# Tuning a nanobody against a STAS domain protein

Target, a STAS domain-containing protein from Shewanellaceae (possibly one domain of it): MAEFQNYNNYCKVTGRLARQDVVTLWPKQDTLLAAEVELMDLSALEFIDSSGIAFLFHLVEQQQQANKPLKLINPAEQLQPLIALYNLQTLFSEA

Starting nanobody (VHH), the binder: QVQLVESGGGLVQAGDSLRLSCAASGRTSRFALMGWFRQALGKEREFVAVILWSGGSTYYTDSVKGRFTISRDNAKNTVYLQMNSLKPEDTAVYYCARGSGFPDEDTYYPEEFFYWGQGTQVTVSS

Folding the sequences together gives this model.
């Protein structure tokens, strides 16, 4: 299951983020990110599927609605087809 | 604080049409996956149709393809299920649900949906 490691304005996401992991993480979603986090780093993810991506984008939108801009960085190559398919390039920032 | 309220259920005859509505309130998201599930007496709750809140991509269980249409009206925060050519086998309580994901899977499970309505009964007599 994925872990969210917060360092000031930076959150490193590690481990596995698939359908069943999202089910486990959803009830505690409000506790995953520290208040000052502005970037989520995906470089340490071992696995992610479309459900995991949707969860991360849900978190980005939730923060945007609270006027706390949040961007994703360092998507793995396996995410590129999903990013292209759903036209999600604007949710990512260069690190 | 997401709330879902279904309406539009009733008693109809085989071959009839019926339209279900699901009014949503609370937080919105482009990546909300809205869906309809149904539960017949003595059976497990089963997937019927899903729709991505933004963009309108959809997916249906095989037994309803060509007969049921899921749609959304984002201005009213409402999801619809148009059910045509109803069969007695469609008799069930129909639930609106909200989860997270994309309509790119072969099936969907109730555990993947985090907000549920109260259900609305649809009864199709022969």
């Amino acid at each position: 299951m994925a872990e969210f490691q917060n360092y000031n304005n930076y959150c490193k996401v590690t481990g596995r983020l698939a359908r069943q992991d999202v089910v486990t993480l959803w009830p505690k979603q409000d506790t995953l990110l520290a208040a000052e986090v502005e970037l989520m780093d995906l470089s340490a993810l071992e696995f992610i599927d479309s459900s995991g991506i949707a969860f991360l984008f849900h978190l980005v939108e939730q923060q945007q609605q609270a006027n706390k801009p949040l961007k994703l960085i360092n998507p793995a190559e396996q995410l590129q087809p999903l990013i292209a398919l759903y036209n999600l390039q604007t949710l990512f920032s260069e690190a | 604080q997401v709330q879902l309220v279904e309406s539009g259920g009733g008693l109809v005859q085989a071959g009839d049409s019926l339209r279900l509505s699901c009014a949503a309130s609370g937080r919105t998201s482009r990546f909300a996956l809205m869906g309809w599930f149904r539960q017949a007496l003595g059976k497990e709750r089963e997937f019927v149709a899903v729709i991505l809140w933004s963009g309108g991509s959809t997916y249906y269980t095989d037994s309803v393809k060509g007969r049921f249409t899921i749609s959304r009206d984002n201005a009213k925060n409402t999801v619809y299920l148009q059910m045509n050519s109803l069969k007695p086998e469609d008799t069930a309580v129909y639930y609106c649900a909200r989860g997270s994901g994309f309509p790119d899977e072969d099936t969907y499970y109730p555990e993947e949906f985090f907000y549920w309505g109260q259900g609305t009964q649809v009864t199709v007599s022969s």

The site is mostly helical. The target offers hydrophobic surface at Val23 and Trp26 and around Ala54, Phe57, Tyr86, Leu88 and Leu91, along with polar groups such as Arg19, Ser50, Glu61 and Gln65. The starting binder meets it with the loops CDR1 and CDR3. Numbering is sequential along each chain and follows no antibody scheme.

All structures here are models, and every effect on binding is predicted from them rather than measured. Each variant is built on the best design so far, called the reference, and compared with it.

## CDR3 and its surroundings

The first variant changes leucine 52 to arginine in CDR2, and aspartate 106 to proline and glutamate 112 to aspartate in CDR3. Of the old residues, only Glu112 has a steady contact, a salt bridge to target Arg19. The variant ranks far lower, and the starting design remains the reference. No reliable bound arrangement emerges, so contacts cannot show which substitution is responsible.

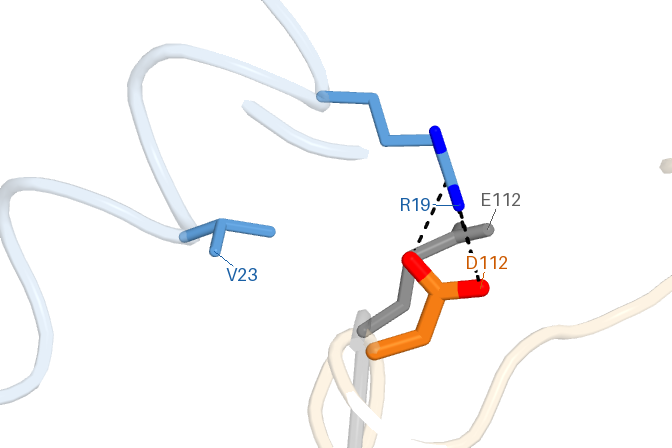
Glutamate 112 to aspartate near target Arg19 and Val23, with the old side chain gray, the new one orange and target residues blue. The close-ups each come from a single predicted structure, whose polar contacts are dashed; the description keeps to bonds found in a majority of the models.

Next come threonine 28 to serine in CDR1 and serine 100 to valine in CDR3. Thr28 makes a backbone hydrogen bond to target Gln65, and Ser100 rests on target Trp26. The pair comes out ahead in the prediction and becomes the reference. Ser28 keeps the bond, while Val100 touches both Trp26 and His58 of the target. A branched, nonpolar side chain plausibly suits these rings, although neither substitution is tested alone.

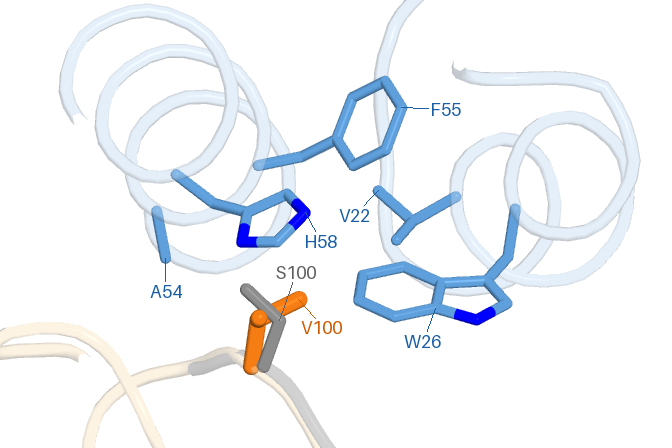
Serine 100 to valine among target Trp26, Ala54, Phe55 and His58.

Phenylalanine 102 to glutamine replaces a CDR3 ring that lies against target Ser50, Ala54, Phe57, Leu82 and Tyr86. This variant falls far behind. Gln102 contacts target Arg19 and Ser51 instead, which suggests that a polar amide cannot stand in for the ring in this largely hydrophobic pocket.

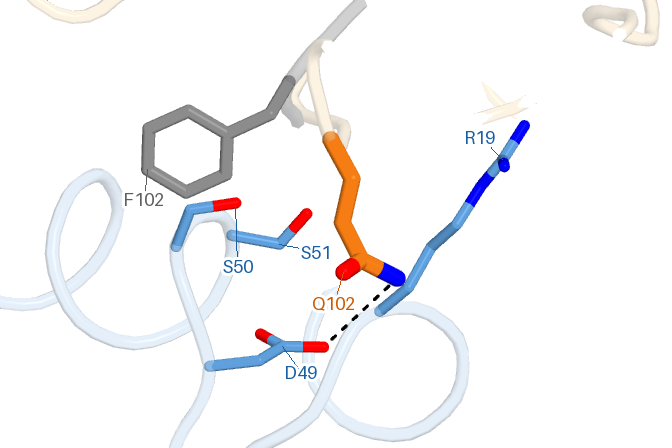
Phenylalanine 102 to glutamine near target Arg19, Asp49, Ser50 and Ser51, with the old binder overlaid on the new pose.

## CDR1 at target Glu61

Arginine 30 to proline alters a residue that holds target Glu61 through a salt bridge and a backbone hydrogen bond. The result ranks lower than the reference. Pro30 still touches the glutamate but makes neither bond, a likely cost of having no charge and no backbone NH.

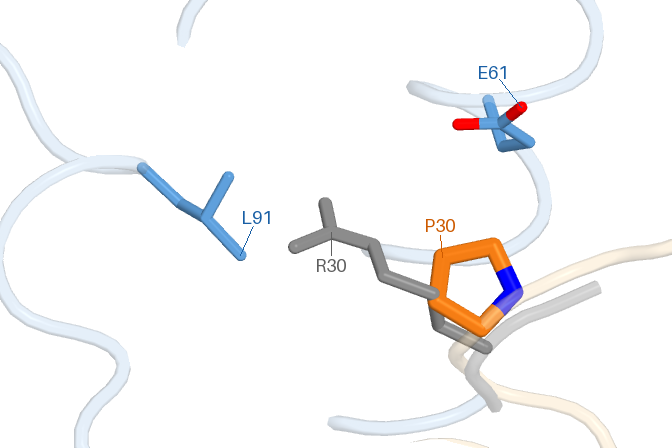
Arginine 30 to proline beside target Glu61 and Leu91.

One position earlier, serine 29 to alanine replaces another hydrogen bond partner of target Glu61. The prediction puts this variant about level with the reference, which keeps its serine. Ala29 only grazes the glutamate, so the serine's bond appears to contribute little.

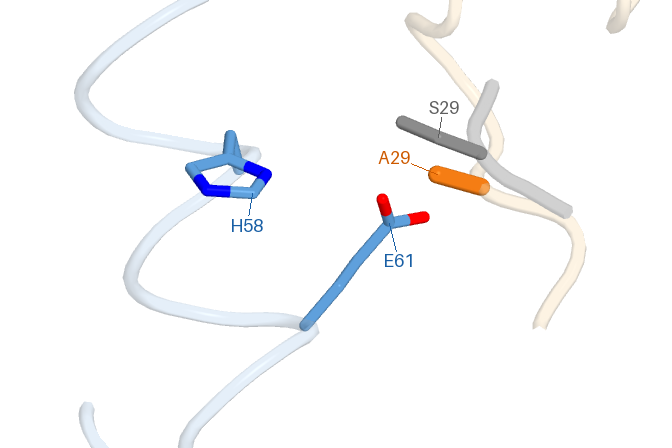
Serine 29 to alanine beside target His58 and Glu61.

## Around target Arg19 and Tyr86

In CDR3, tyrosine 109 to glycine changes a residue that only brushes target Arg19. The variant comes out behind. Gly109 has no lasting contact, but so small a loss hardly explains the result. The tyrosine may support the loop's shape, or glycine may make the loop too flexible.

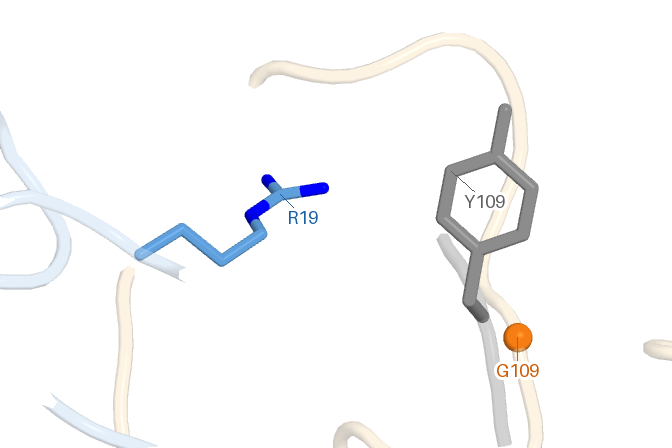
Tyrosine 109 to glycine near target Arg19.

In CDR2, serine 54 to leucine changes a residue with no regular partner on the target. This variant ranks higher and takes over as the reference. Leu54 lies against target Tyr86, so the likely gain is a longer nonpolar side chain that reaches the ring and draws CDR2 into the interface.

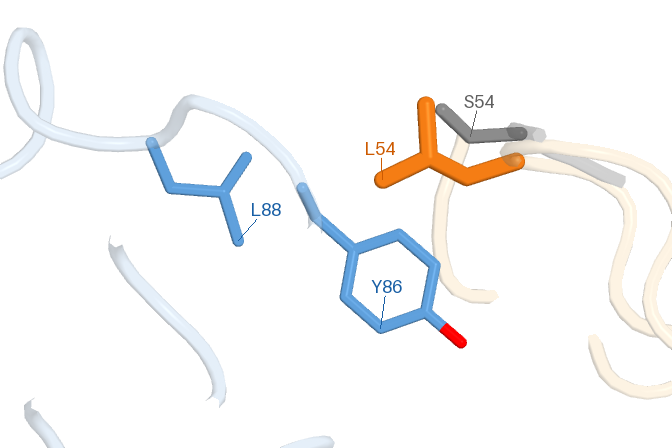
Serine 54 to leucine near target Tyr86 and Leu88.

The next variant combines glycine 55 to aspartate in CDR2 with glutamate 105 to tyrosine and glutamate 112 to aspartate in CDR3. Gly55 has no steady contact, while both glutamates touch target Arg19 and form salt bridges with it. The combination comes out ahead, and all three substitutions enter the reference.

Asp55 now meets target Tyr86, and Asp112 keeps the salt bridge. Tyr105 lies along target Arg19 and hydrogen bonds to target Asp49 and Ser51. Glu105 sits near Asp49 in an earlier model, so tyrosine may trade charge repulsion for a hydrogen bond, though its share of the gain is not isolated. Asp112, also present in the first variant, is evidently tolerated in this setting.

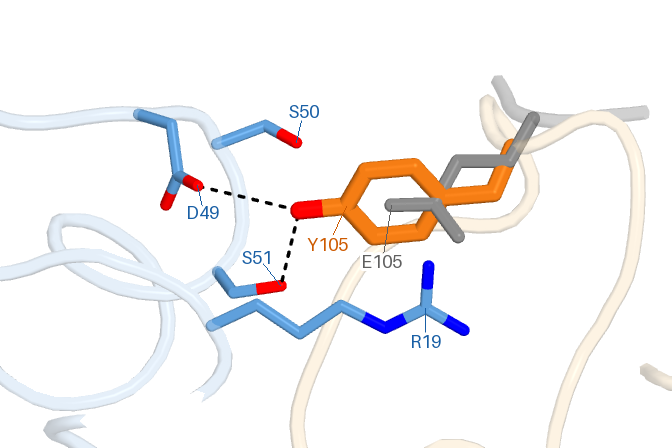
Glutamate 105 to tyrosine among target Arg19, Asp49, Ser50 and Ser51.

## From target Glu61 to Tyr86

Arginine 30 to tyrosine now comes with aspartate 55 to threonine and serine 57 to asparagine. Arg30 pairs with target Glu61, while in CDR2 Asp55 touches target Tyr86 and Ser57 just reaches it. The prediction places this variant far lower. Tyr30 keeps only the backbone bond, and binder positions 54, 55 and 57 all lose touch with Tyr86. Binder Phe102 also loses part of its pocket. The missing salt bridge fits the proline result, but any of these losses could contribute.

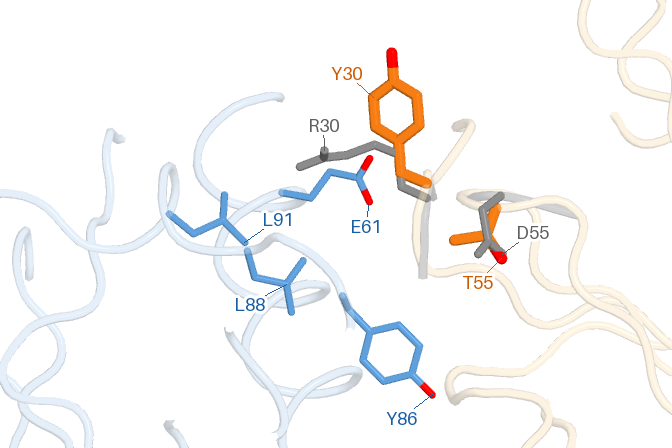
Arginine 30 to tyrosine and aspartate 55 to threonine, with target Glu61, Tyr86, Leu88 and Leu91.

Another variant spans all three loops: serine 28 to tryptophan, leucine 54 to tyrosine and glycine 101 to serine. Ser28 bonds through its backbone to target Gln65, Leu54 rests on target Tyr86, and Gly101 skims target Ala54. It comes out behind the reference.

The Trp28 backbone bonds to target Gln62 instead, Tyr54 adds a hydrogen bond to the backbone of Tyr86, and Ser101 adds one to target Ser51. Meanwhile binder Phe31 loses contact with target Glu61 and Leu91. The new bonds may not repay a disturbance of the existing packing.

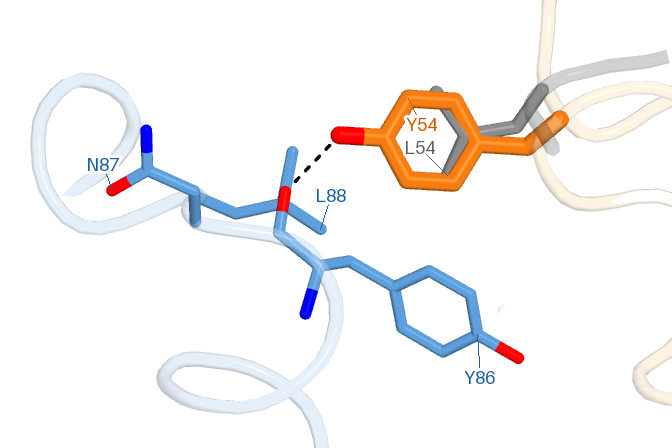
Leucine 54 to tyrosine beside target Tyr86, Asn87 and Leu88.

## The rings of target Trp26 and Tyr86

Phenylalanine 114 to asparagine changes a CDR3 residue that covers target Val23 and Trp26. A lower rank follows. Asn114 still reaches the tryptophan but not the valine, probably because it is too small and polar to cover the whole patch.

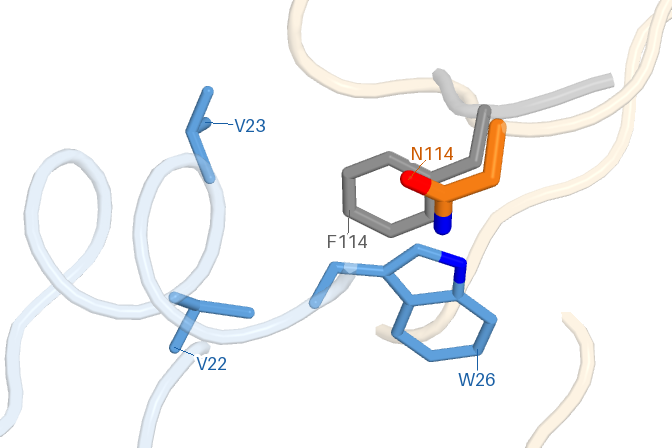
Phenylalanine 114 to asparagine beside target Val22, Val23 and Trp26.

Serine 57 to tyrosine enlarges a CDR2 residue in marginal contact with target Tyr86. The variant trails the reference in the prediction. Tyr57 finds no stable partner, although binder Asp55 gains a hydrogen bond to Tyr86. The contacts leave this result unexplained.

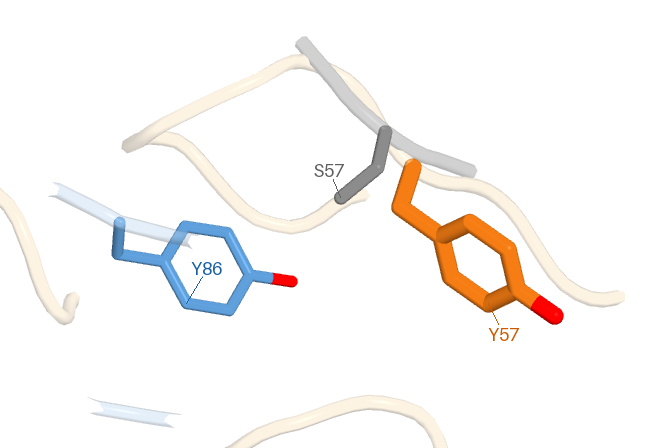
Serine 57 to tyrosine near target Tyr86.

Serine 29 to leucine is paired with phenylalanine 114 to lysine. Ser29 bonds to target Glu61, and Phe114 spans target Val23 and Trp26. Together the substitutions rank lower. Leu29 makes no steady contact, and Lys114 keeps only Trp26. Their binder neighbors suffer too: Arg30 loses its backbone bond to Glu61, and Tyr115 comes away from Trp26. As with asparagine, poorer hydrophobic cover at position 114 is a plausible cause, though Leu29 may share the cost.

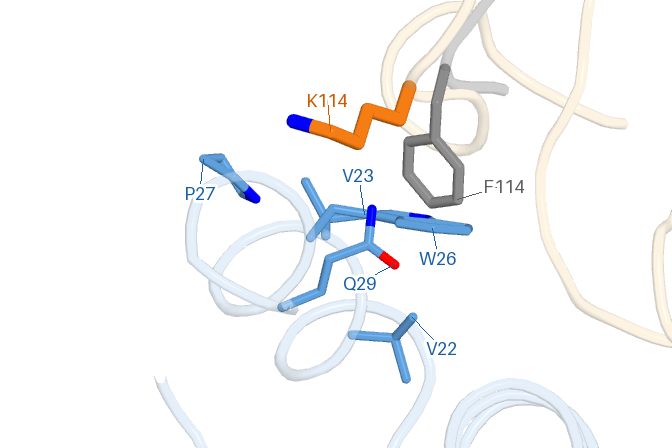
Phenylalanine 114 to lysine near target Val22, Val23, Trp26, Pro27 and Gln29.

## Polar contacts of CDR1 and CDR3

Arginine 27 to histidine and serine 29 to histidine in CDR1 accompany tyrosine 108 to phenylalanine in CDR3. Arg27 and Ser29 hydrogen bond to target Gln65 and Glu61 respectively, and Tyr108 lightly touches target Arg19. This set comes out behind. His27 scarcely reaches Gln65, His29 moves its bond to target His58, and Phe108 has no steady partner. Binder Asp104 also loses its bond to target Ser50, so losses in both loops may outweigh the new contacts.

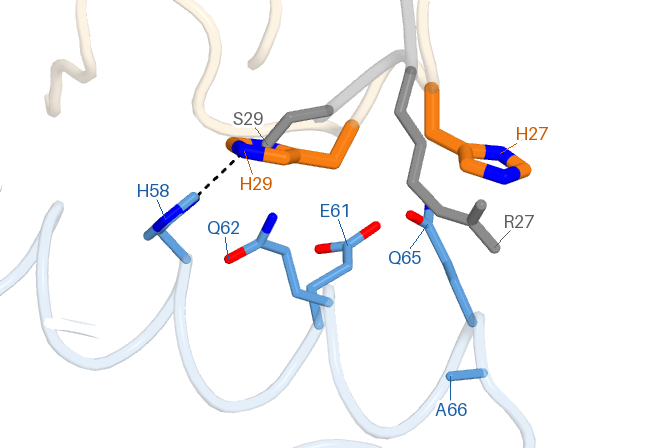
Serine 29 to histidine and arginine 27 to histidine, with target His58, Glu61, Gln62 and Gln65.

Serine 29 to threonine and aspartate 112 to tyrosine alter, respectively, a hydrogen bond partner of target Glu61 and a salt bridge partner of target Arg19. The variant ranks below the reference. Thr29 bonds to target His58, and Tyr112 lies against target Arg19 and Gln20 with no charge to pair. Losing the salt bridge may matter, as may the loss of binder Arg30's backbone bond to Glu61.

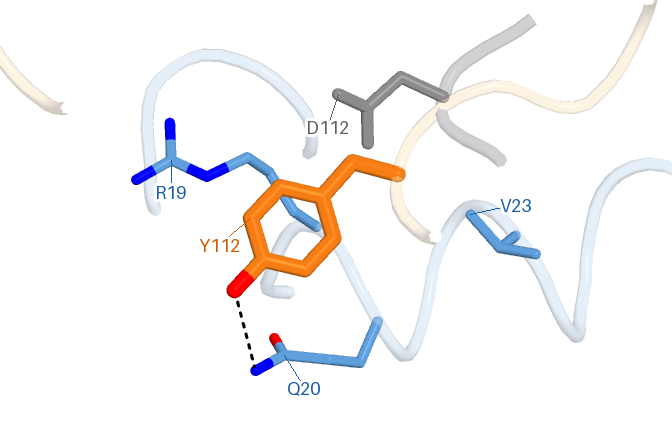
Aspartate 112 to tyrosine beside target Arg19, Gln20 and Val23.

## Around target Ala54 and Phe57

Three CDR3 substitutions come together: phenylalanine 102 to leucine, tyrosine 105 to leucine and tyrosine 115 to aspartate. Phe102 fills the pocket by target Phe57, Tyr105 engages target Arg19, Asp49 and Ser51, and Tyr115 leans on target Trp26. In the prediction, the trio falls behind. Leu102 reaches only target Ile53 and Ala54, Leu105 has no lasting contact, and Asp115 hardly meets Trp26. The smaller side chains seem unable to cover what the rings do, but their separate costs are unknown.

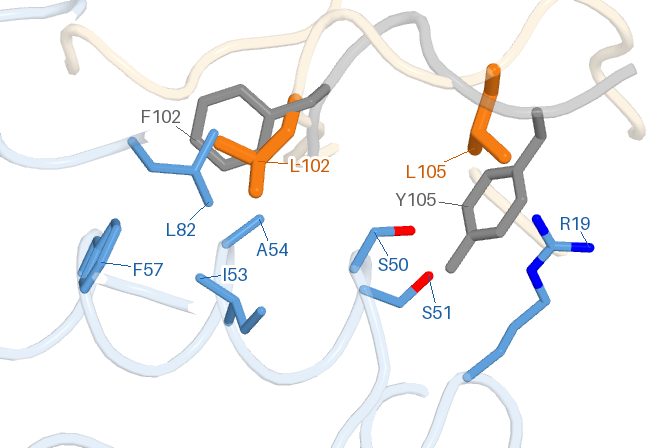
Phenylalanine 102 to leucine and tyrosine 105 to leucine, with target Arg19, Ser51, Ile53, Ala54, Phe57 and Leu82.

Phenylalanine 31 to asparagine in CDR1 is joined by proline 103 to leucine in CDR3. Phe31 nestles among target Phe57, Glu61, Leu88 and Leu91, whereas Pro103 only grazes target Tyr86. The variant ranks far lower. Asn31 keeps Phe57 and bonds to the backbone of target Ala54, but loses Glu61 and both leucines. Leu103 remains peripheral. Lost hydrophobic packing is the likeliest reason, although removing the proline could also reshape CDR3.

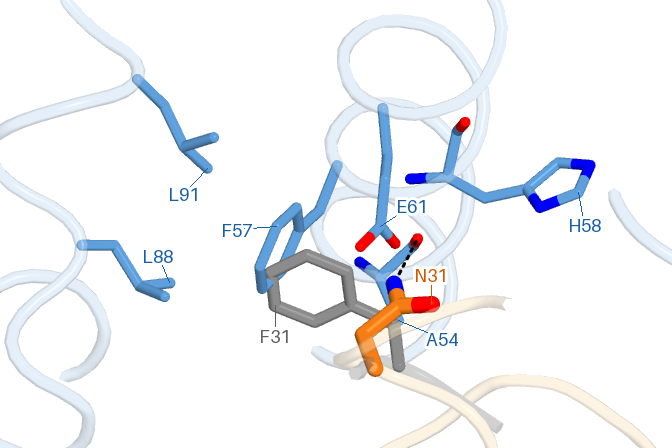
Phenylalanine 31 to asparagine among target Ala54, Phe57, Glu61, Leu88 and Leu91.

## The whole interface

The best design overall is the reference set by the eighth variant: QVQLVESGGGLVQAGDSLRLSCAASGRSSRFALMGWFRQALGKEREFVAVILWLDGSTYYTDSVKGRFTISRDNAKNTVYLQMNSLKPEDTAVYYCARGVGFPDYDTYYPEDFFYWGQGTQVTVSS

It carries Ser28, Leu54, Asp55, Val100, Tyr105 and Asp112. It ranks far higher than the starting nanobody, and its interface is modelled with confidence.

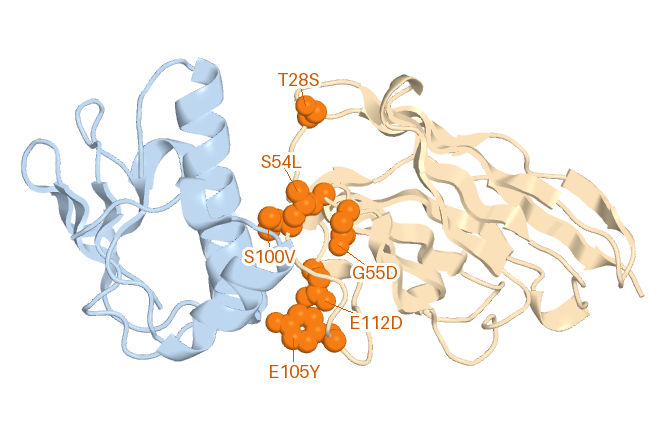
The final complex, with the target pale blue, the binder pale orange and side chains that differ from the start as orange spheres.

The predictions favor a binder that covers this target's hydrophobic patches with rings. Single substitutions support Phe102 in the pocket lined by target Ala54, Phe57, Leu82 and Tyr86, and Phe114 over target Val23 and Trp26. Combined substitutions suggest the same for Phe31 against target Leu88 and Leu91 and, less clearly, Tyr115 on target Trp26. Nonpolar reach is also favored at Leu54, against target Tyr86, and probably at Val100, beside target Trp26.

Around this packing, the favored designs match the target's polar groups. Positive Arg30 faces target Glu61, an acidic residue at position 112 faces target Arg19, and neutral Tyr105 hydrogen bonds to target Asp49 and Ser51. Binder position 29 accepts serine or alanine.

The predictions argue against small or polar replacements for the buried rings, against giving up either salt bridge, and against proline at binder position 30, tyrosine at 57 or glycine at 109. Extra hydrogen bonds bring no predicted benefit in variants that lose established packing along the way.